The target was the archaeal protein eL30, a component of the large ribosomal subunit.

Target sequence: MNLDKSIRSAVDSGNVVLGTKETLNRVMTGDAKYIVVAENCEENAKEDLRRYAEISGLDVQEYNGSSVELGEVCGKPFVVSMLAVLEGADSKSEKPGKK

The starting design was a 67-residue minibinder: PSKKEQVRFYHSELLKEYGKLAGGKLEEFDRLSDEMLEFVLENIVDGDDPKLVVKENFEIIMRMIFQ

Predicted structure:
Amino acid sequence: MNLDKSIRSAVDSGNVVLGTKETLNRVMTGDAKYIVVAENCEENAKEDLRRYAEISGLDVQEYNGSSVELGEVCGKPFVVSMLAVLEGADSKSEKPGKK
Amino acid sequence: PSKKEQVRFYHSELLKEYGKLAGGKLEEFDRLSDEMLEFVLENIVDGDDPKLVVKENFEIIMRMIFQ
Repeated sequence: MNLDKSIRSAVDSGNVVLGTKETLNRVMTGDAKYIVVAENCEENAKEDLRRYAEISGLDVQEYNGSSVELGEVCGKPFVVSMLAVLEGADSKSEKPGKK
Repeated sequence: PSKKEQVRFYHSELLKEYGKLAGGKLEEFDRLSDEMLEFVLENIVDGDDPKLVVKENFEIIMRMIFQ
């Protein structure tokens, strides 16, 4: 499944947070599986994300497209400059590295 | 004015302009534009250009309602 489909599937299942502020908050809590950033994300926000993701050890995927295209992929009526894909909502507690 | 005040201003201005184009889809347009405003206000950062952000989002809305 390509990145676009993975993102849309996560959005449809409610396993994302959208937007710079929500994403940065979620990175700090460690709930996120990985982060997606649009090519034209504002530079200060990108720097903040890189700093937080480095501290949290999270993977940052650079989306091959603008924030307009990323918002379209999400099916949302707004530009999305960054988003966090979350761990699944079922059961939780299982650490990925355990299995 | 603050970034949030600028967002509200440009949202109001562009709502009028794009709303003229919504035609029979005005209800859907209004709903989507409200969702967009709420999102932008929650997520706008200092480096964002409020006018550009709002305009781009209205263009997305137009594609959604006319596709």

The site centred on a target loop containing Lys76, Pro77, Phe78 and Val79, flanked by a helix bearing Val68 and Glu72 and by the stretch from Leu18 to Glu22. The binder met it with its second and third helices. All structures and outcomes below were computed, by predicting each complex and assessing its interface, and none was measured.

Round 1 tested N57S in the binder's third helix, where Asn57 packed against target Phe78 and hydrogen-bonded to the Val79 backbone. The result was a large predicted gain, and the variant became the current lead. Ser57 kept both interactions, while binder Val45 gained contact with target Lys21, and binder Ile60 with Glu72. The shorter side chain probably let the binder settle closer without sacrificing the hydrogen bond.

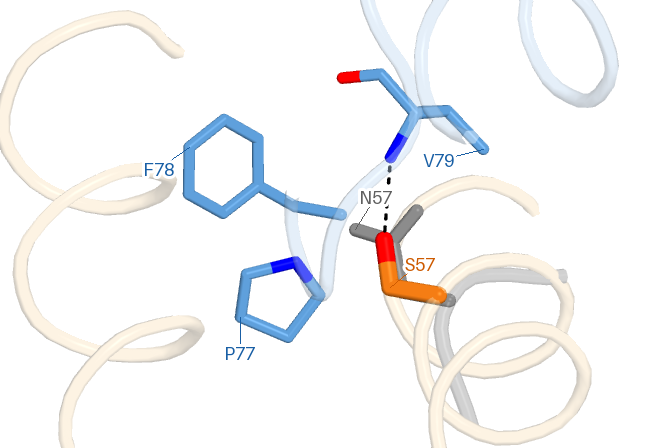
N57S is shown beside target Pro77, Phe78 and Val79, with the old side chain gray, the new one orange and target residues blue. Here and below, any dashes link polar atoms that lie close in one sampled model; the text counts only contacts that most of the models share.

In round 2, E56I replaced the neighbouring glutamate, which rested on target Val68. Computed binding went down sharply. Ile56 touched both Val68 and Val79, but Ser57 lost its hydrogen bond and binder Ile60 left target Glu72 and Val79. The branched side chain may have displaced better contacts in making its own.

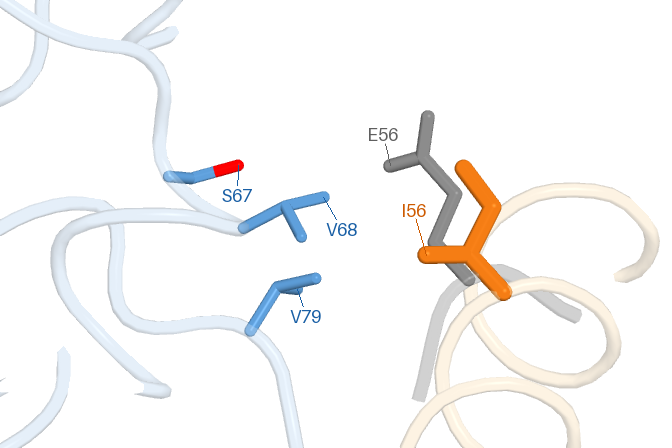
E56I is shown with target Ser67, Val68 and Val79.

Round 3 introduced D48E in the binder loop between the second and third helices, where Asp48 had no consistent target contact. The variant was a better predicted binder and was carried forward. Glu48 grazed target Thr20, Glu42 and Ser81. Its extra methylene perhaps helped it reach this polar patch, although such faint contacts explained little.

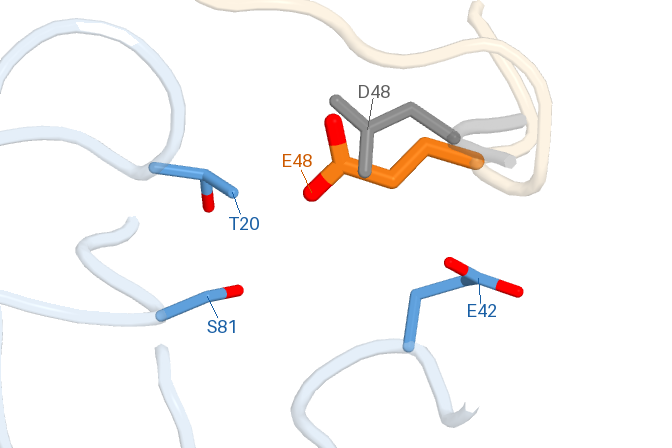
D48E is shown with target Thr20, Glu42 and Ser81.

The substitution in round 4, R63K, changed a third-helix arginine that formed a salt bridge with target Glu72. Predicted binding was essentially unchanged, and the lead kept arginine. Lys63 made the same bridge, suggesting that either positive side chain could serve.

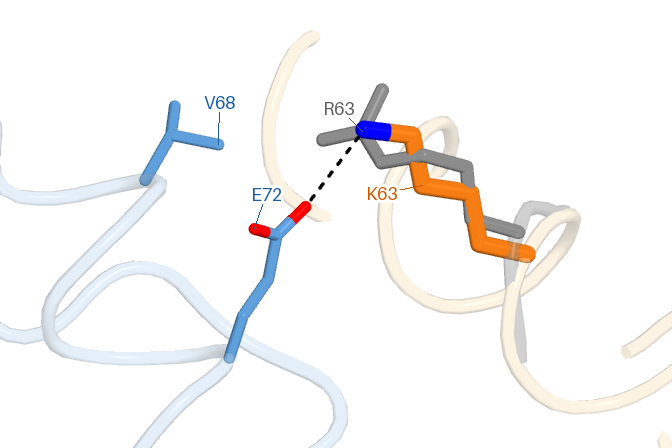
R63K is shown with target Val68 and Glu72.

Round 5 returned to the binder loop with G47N, at a glycine that only brushed target Glu42. This design was less likely to bind, by the model. Asn47 packed against that glutamate, but binder Asn43 lost contact with target Gly19, and both Asn43 and Ile44 lost hydrogen bonds to Lys21. Glycine's small size or backbone freedom may have kept the loop in position.

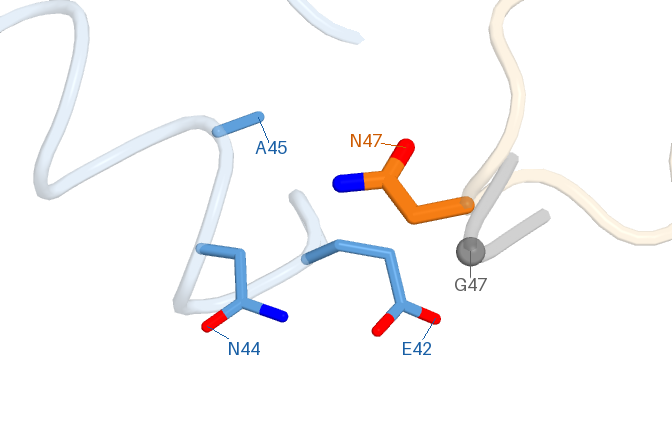
G47N is shown with target Glu42, Asn44 and Ala45.

In round 6, E48L replaced the glutamate lying lightly against target Thr20, Glu42 and Ser81. A large predicted loss followed. Leu48 retained only a faint contact with target Glu42. Together with round 3, this suggested that the patch suited a side chain that was both long and polar.

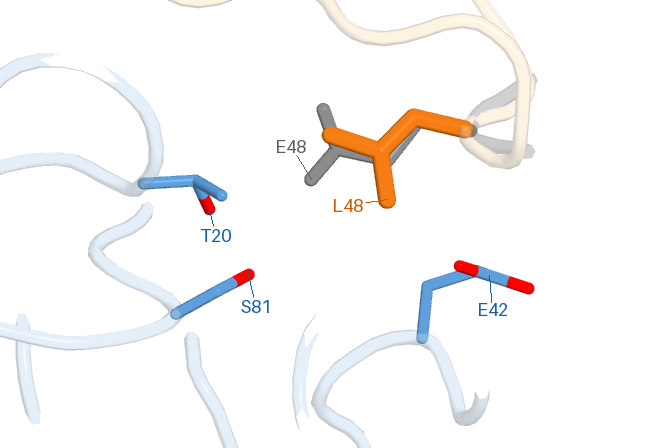
E48L is shown with target Thr20, Glu42 and Ser81.

Round 7 combined L32I+N43T+V45S. In the binder's second helix, Leu32 lay on target Pro77, and Asn43 touched Gly19 and hydrogen-bonded to the backbone of Lys21 and Glu22; in the loop, Val45 packed on target Thr20 and Lys21. The combination was expected to be a much weaker binder. Ile32 still met Pro77, but Thr43 and Ser45 hardly reached the target. Binder Ile44 lost its backbone hydrogen bond to Lys21, although binder Glu42 gained one. Loosening along this edge was a plausible cause, but no substitution was isolated.

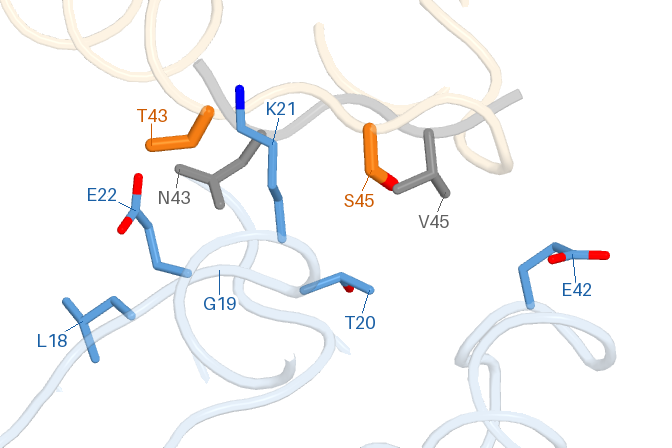
N43T and V45S are shown with the target stretch from Leu18 to Glu22 and target Glu42.

Round 8 tested E35D+M36W+I61M. Binder Glu35 and Met36 covered target Pro77 and Phe78 from the second helix, and Ile61 met Pro77 from the third. Computed binding fell steeply. Asp35 no longer held a contact, whereas Trp36 and Met61 kept their predecessors' partners. The shorter acid, crowding by tryptophan or a poorer fit of methionine could each have contributed.

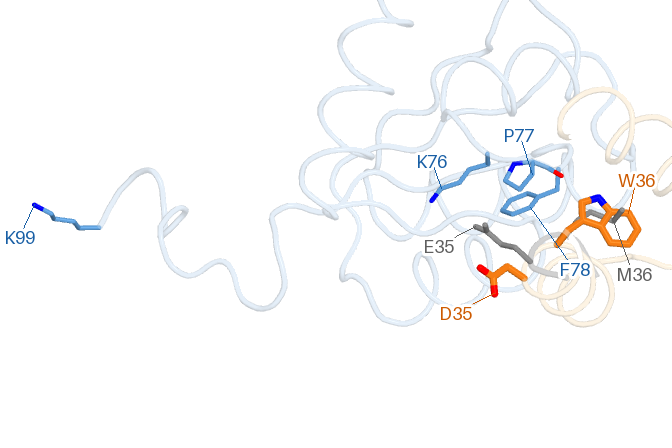
M36W and E35D are shown with target Lys76, Pro77 and Phe78.

In round 9, I44K+E48D+I61L altered binder Ile44, whose backbone hydrogen-bonded to target Lys21, along with Glu48 at the polar patch and Ile61 on Pro77. This was a far poorer predicted binder. Lys44 made no lasting contact, Asp48 only grazed target Glu42, and Leu61 stayed on Pro77. Binder Asn43 also lost its bond to Glu22, and Val45 its packing on Lys21. Reversing the round 3 substitution probably cost something, but the wider loosening could not be assigned to one change.

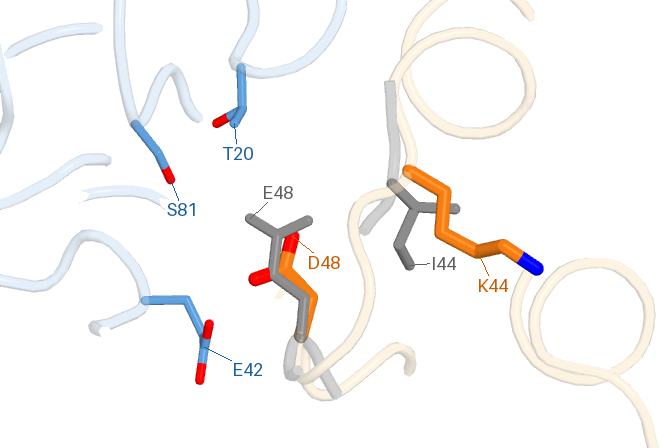
E48D and I44K are shown with target Thr20, Glu42 and Ser81.

Round 10 made L14F+K51E+F66H, one change in the binder's first helix and two in its third, all at residues without stable target contacts. The prediction stayed about level, and the lead was retained. The new residues also stayed clear of the target, which probably explained the tolerance.

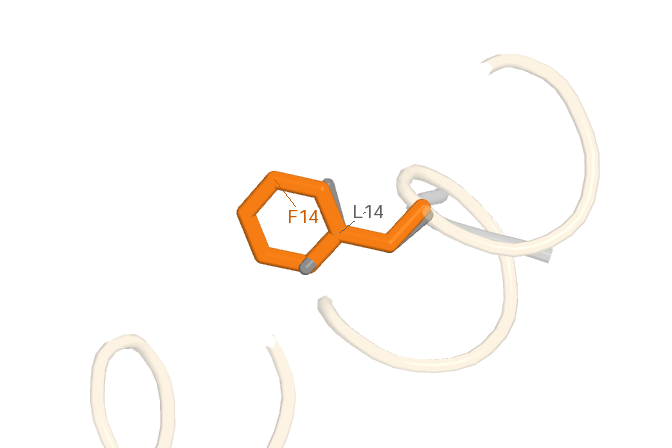
L14F is shown with no target residue close enough to be drawn.

Round 11 combined M36F+F39Y+V45D. Binder Met36 lay on target Pro77 and Phe78, Phe39 on Leu18, Gly19 and Phe78, and Val45 on Thr20 and Lys21. By the model, the variant was far less likely to bind. It could not be placed on the target with confidence, so no new contacts could be read. Added bulk, a hydroxyl or a charge at these nonpolar packing positions may have disrupted the fit.

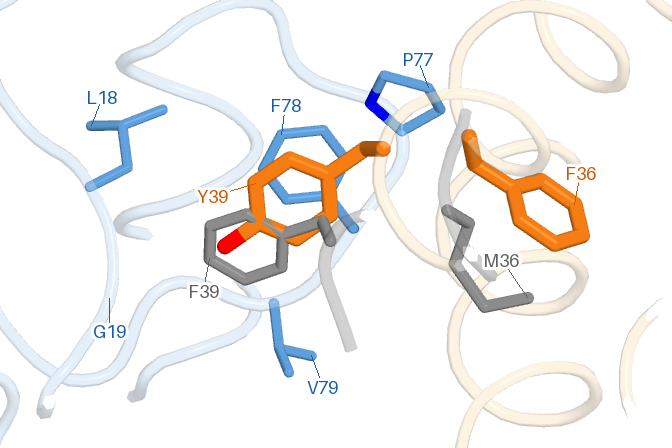
F39Y and M36F are shown with target Leu18, Gly19, Pro77, Phe78 and Val79.

In round 12, N43K replaced the asparagine that touched target Gly19 and bonded to the backbone of Lys21 and Glu22. The predicted loss was large. Lys43 formed a salt bridge with Glu22, but the asparagine's hydrogen bonds disappeared, as did the bond from binder Ile44 to Lys21 and the contact of binder Phe39 with Gly19. An exposed charge pair apparently could not replace a compact amide fitted to the target backbone.

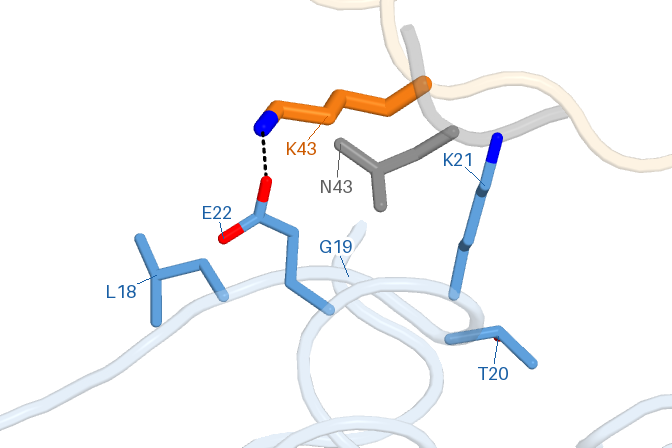
N43K is shown with the target stretch from Leu18 to Glu22.

Round 13 tested N43T+I60R+R63N. Besides Asn43, with its backbone hydrogen bonds, this changed binder Ile60, which nestled among target Val68, Glu72, Pro77, Phe78 and Val79, and Arg63, the partner of Glu72. Computed binding dropped markedly. Thr43 made only glancing contacts, and Asn63 lost the salt bridge. Arg60 reached target Gly71 and hydrogen-bonded to the Lys76 backbone, but left Phe78 and Val79. Any of these losses could have mattered.

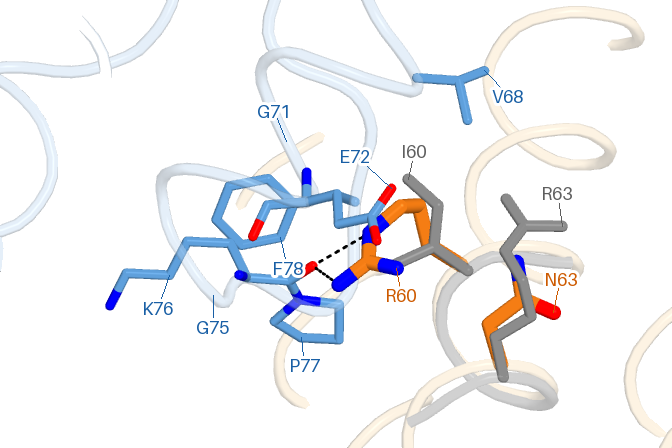
I60R and R63N are shown with target Val68, Gly71, Glu72, Lys76, Pro77 and Phe78.

Round 14 introduced K3L+L15K+E42D. Binder Lys3 and Leu15, in the first helix, had no regular target contact, while binder Glu42, in the second, sat near the like charge of target Glu22. The variant was expected to be a stronger binder and became the current lead. Leu3 and Lys15 stayed off the target, Asp42 remained near Glu22, and binder Glu48 now packed against target Glu42. The shorter acid may have eased repulsion, but indirect effects of the first-helix changes could not be excluded.

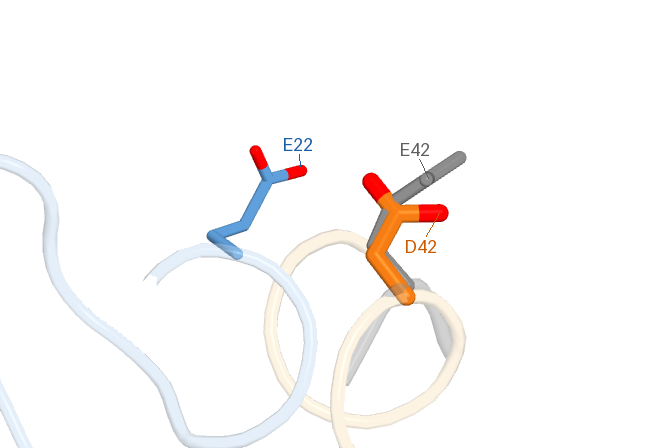
The binder substitution E42D is shown with target Glu22.

In round 15, F39L removed the aromatic ring spanning target Leu18, Gly19 and Phe78. The design was a poorer predicted binder. Leu39 packed on Pro77 and Phe78 and gave up Leu18 and Gly19, while binder Val40 gained contact with Phe78 and Glu35 lost it. Leucine seemed too small to bridge the two target segments.

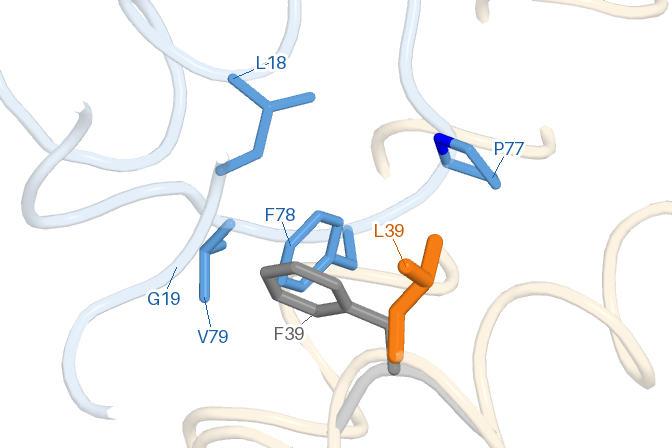
F39L is shown with target Leu18, Gly19, Pro77, Phe78 and Val79.

Round 16 tested V53K at a third-helix valine that lightly touched target Val79. Computed binding went down. Lys53 packed against Val79, but binder Asn43 lost a hydrogen bond to the Thr20 backbone. The long, charged side chain may have nudged the binder out of position.

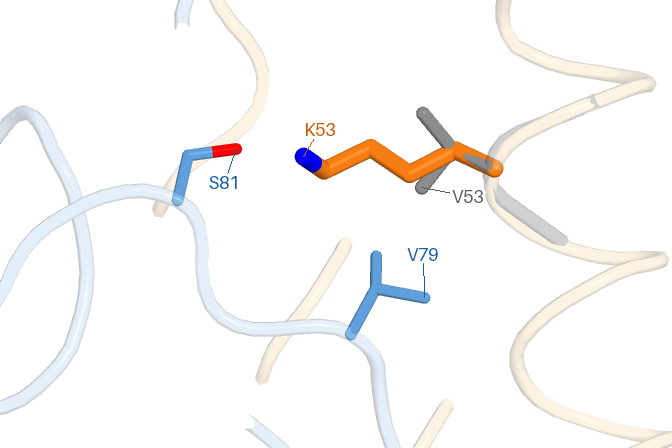
V53K is shown with target Val79 and Ser81.

The best design was the round 14 lead, which carried K3L+L15K+E42D+D48E+N57S. Its interface was modelled with confidence, and it was expected to be a much stronger binder than the starting design.

Final sequence: PSLKEQVRFYHSELKKEYGKLAGGKLEEFDRLSDEMLEFVLDNIVDGEDPKLVVKESFEIIMRMIFQ

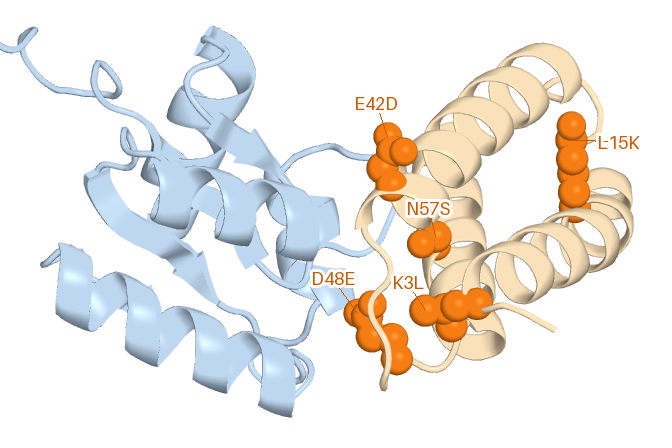
The final complex is shown with the target pale blue, the binder pale orange and side chains that differ from the start as orange spheres.

Overall, the predictions favored a snug, largely nonpolar cover for target Pro77 and Phe78, supplied by binder Leu32, Glu35, Met36, Ile60, Ile61 and Met64, with the ring of Phe39 extending to target Leu18 and Gly19. They also favored hydrogen bonds to the target backbone: a small serine at binder position 57 for Val79, and asparagine at 43 for Thr20 to Glu22, supported by Ile44 and Val45. Elsewhere in the binder, they preferred glycine at 47 and glutamate at 48, and accepted arginine or lysine at 63 opposite target Glu72. Aspartate at binder position 42 was favored only as part of a combination. The changes to avoid, by the model, were replacing Asn43, losing the ring at 39, and adding side chains that gained a local contact while displacing backbone hydrogen bonds, as Asn47, Lys53 and Ile56 did.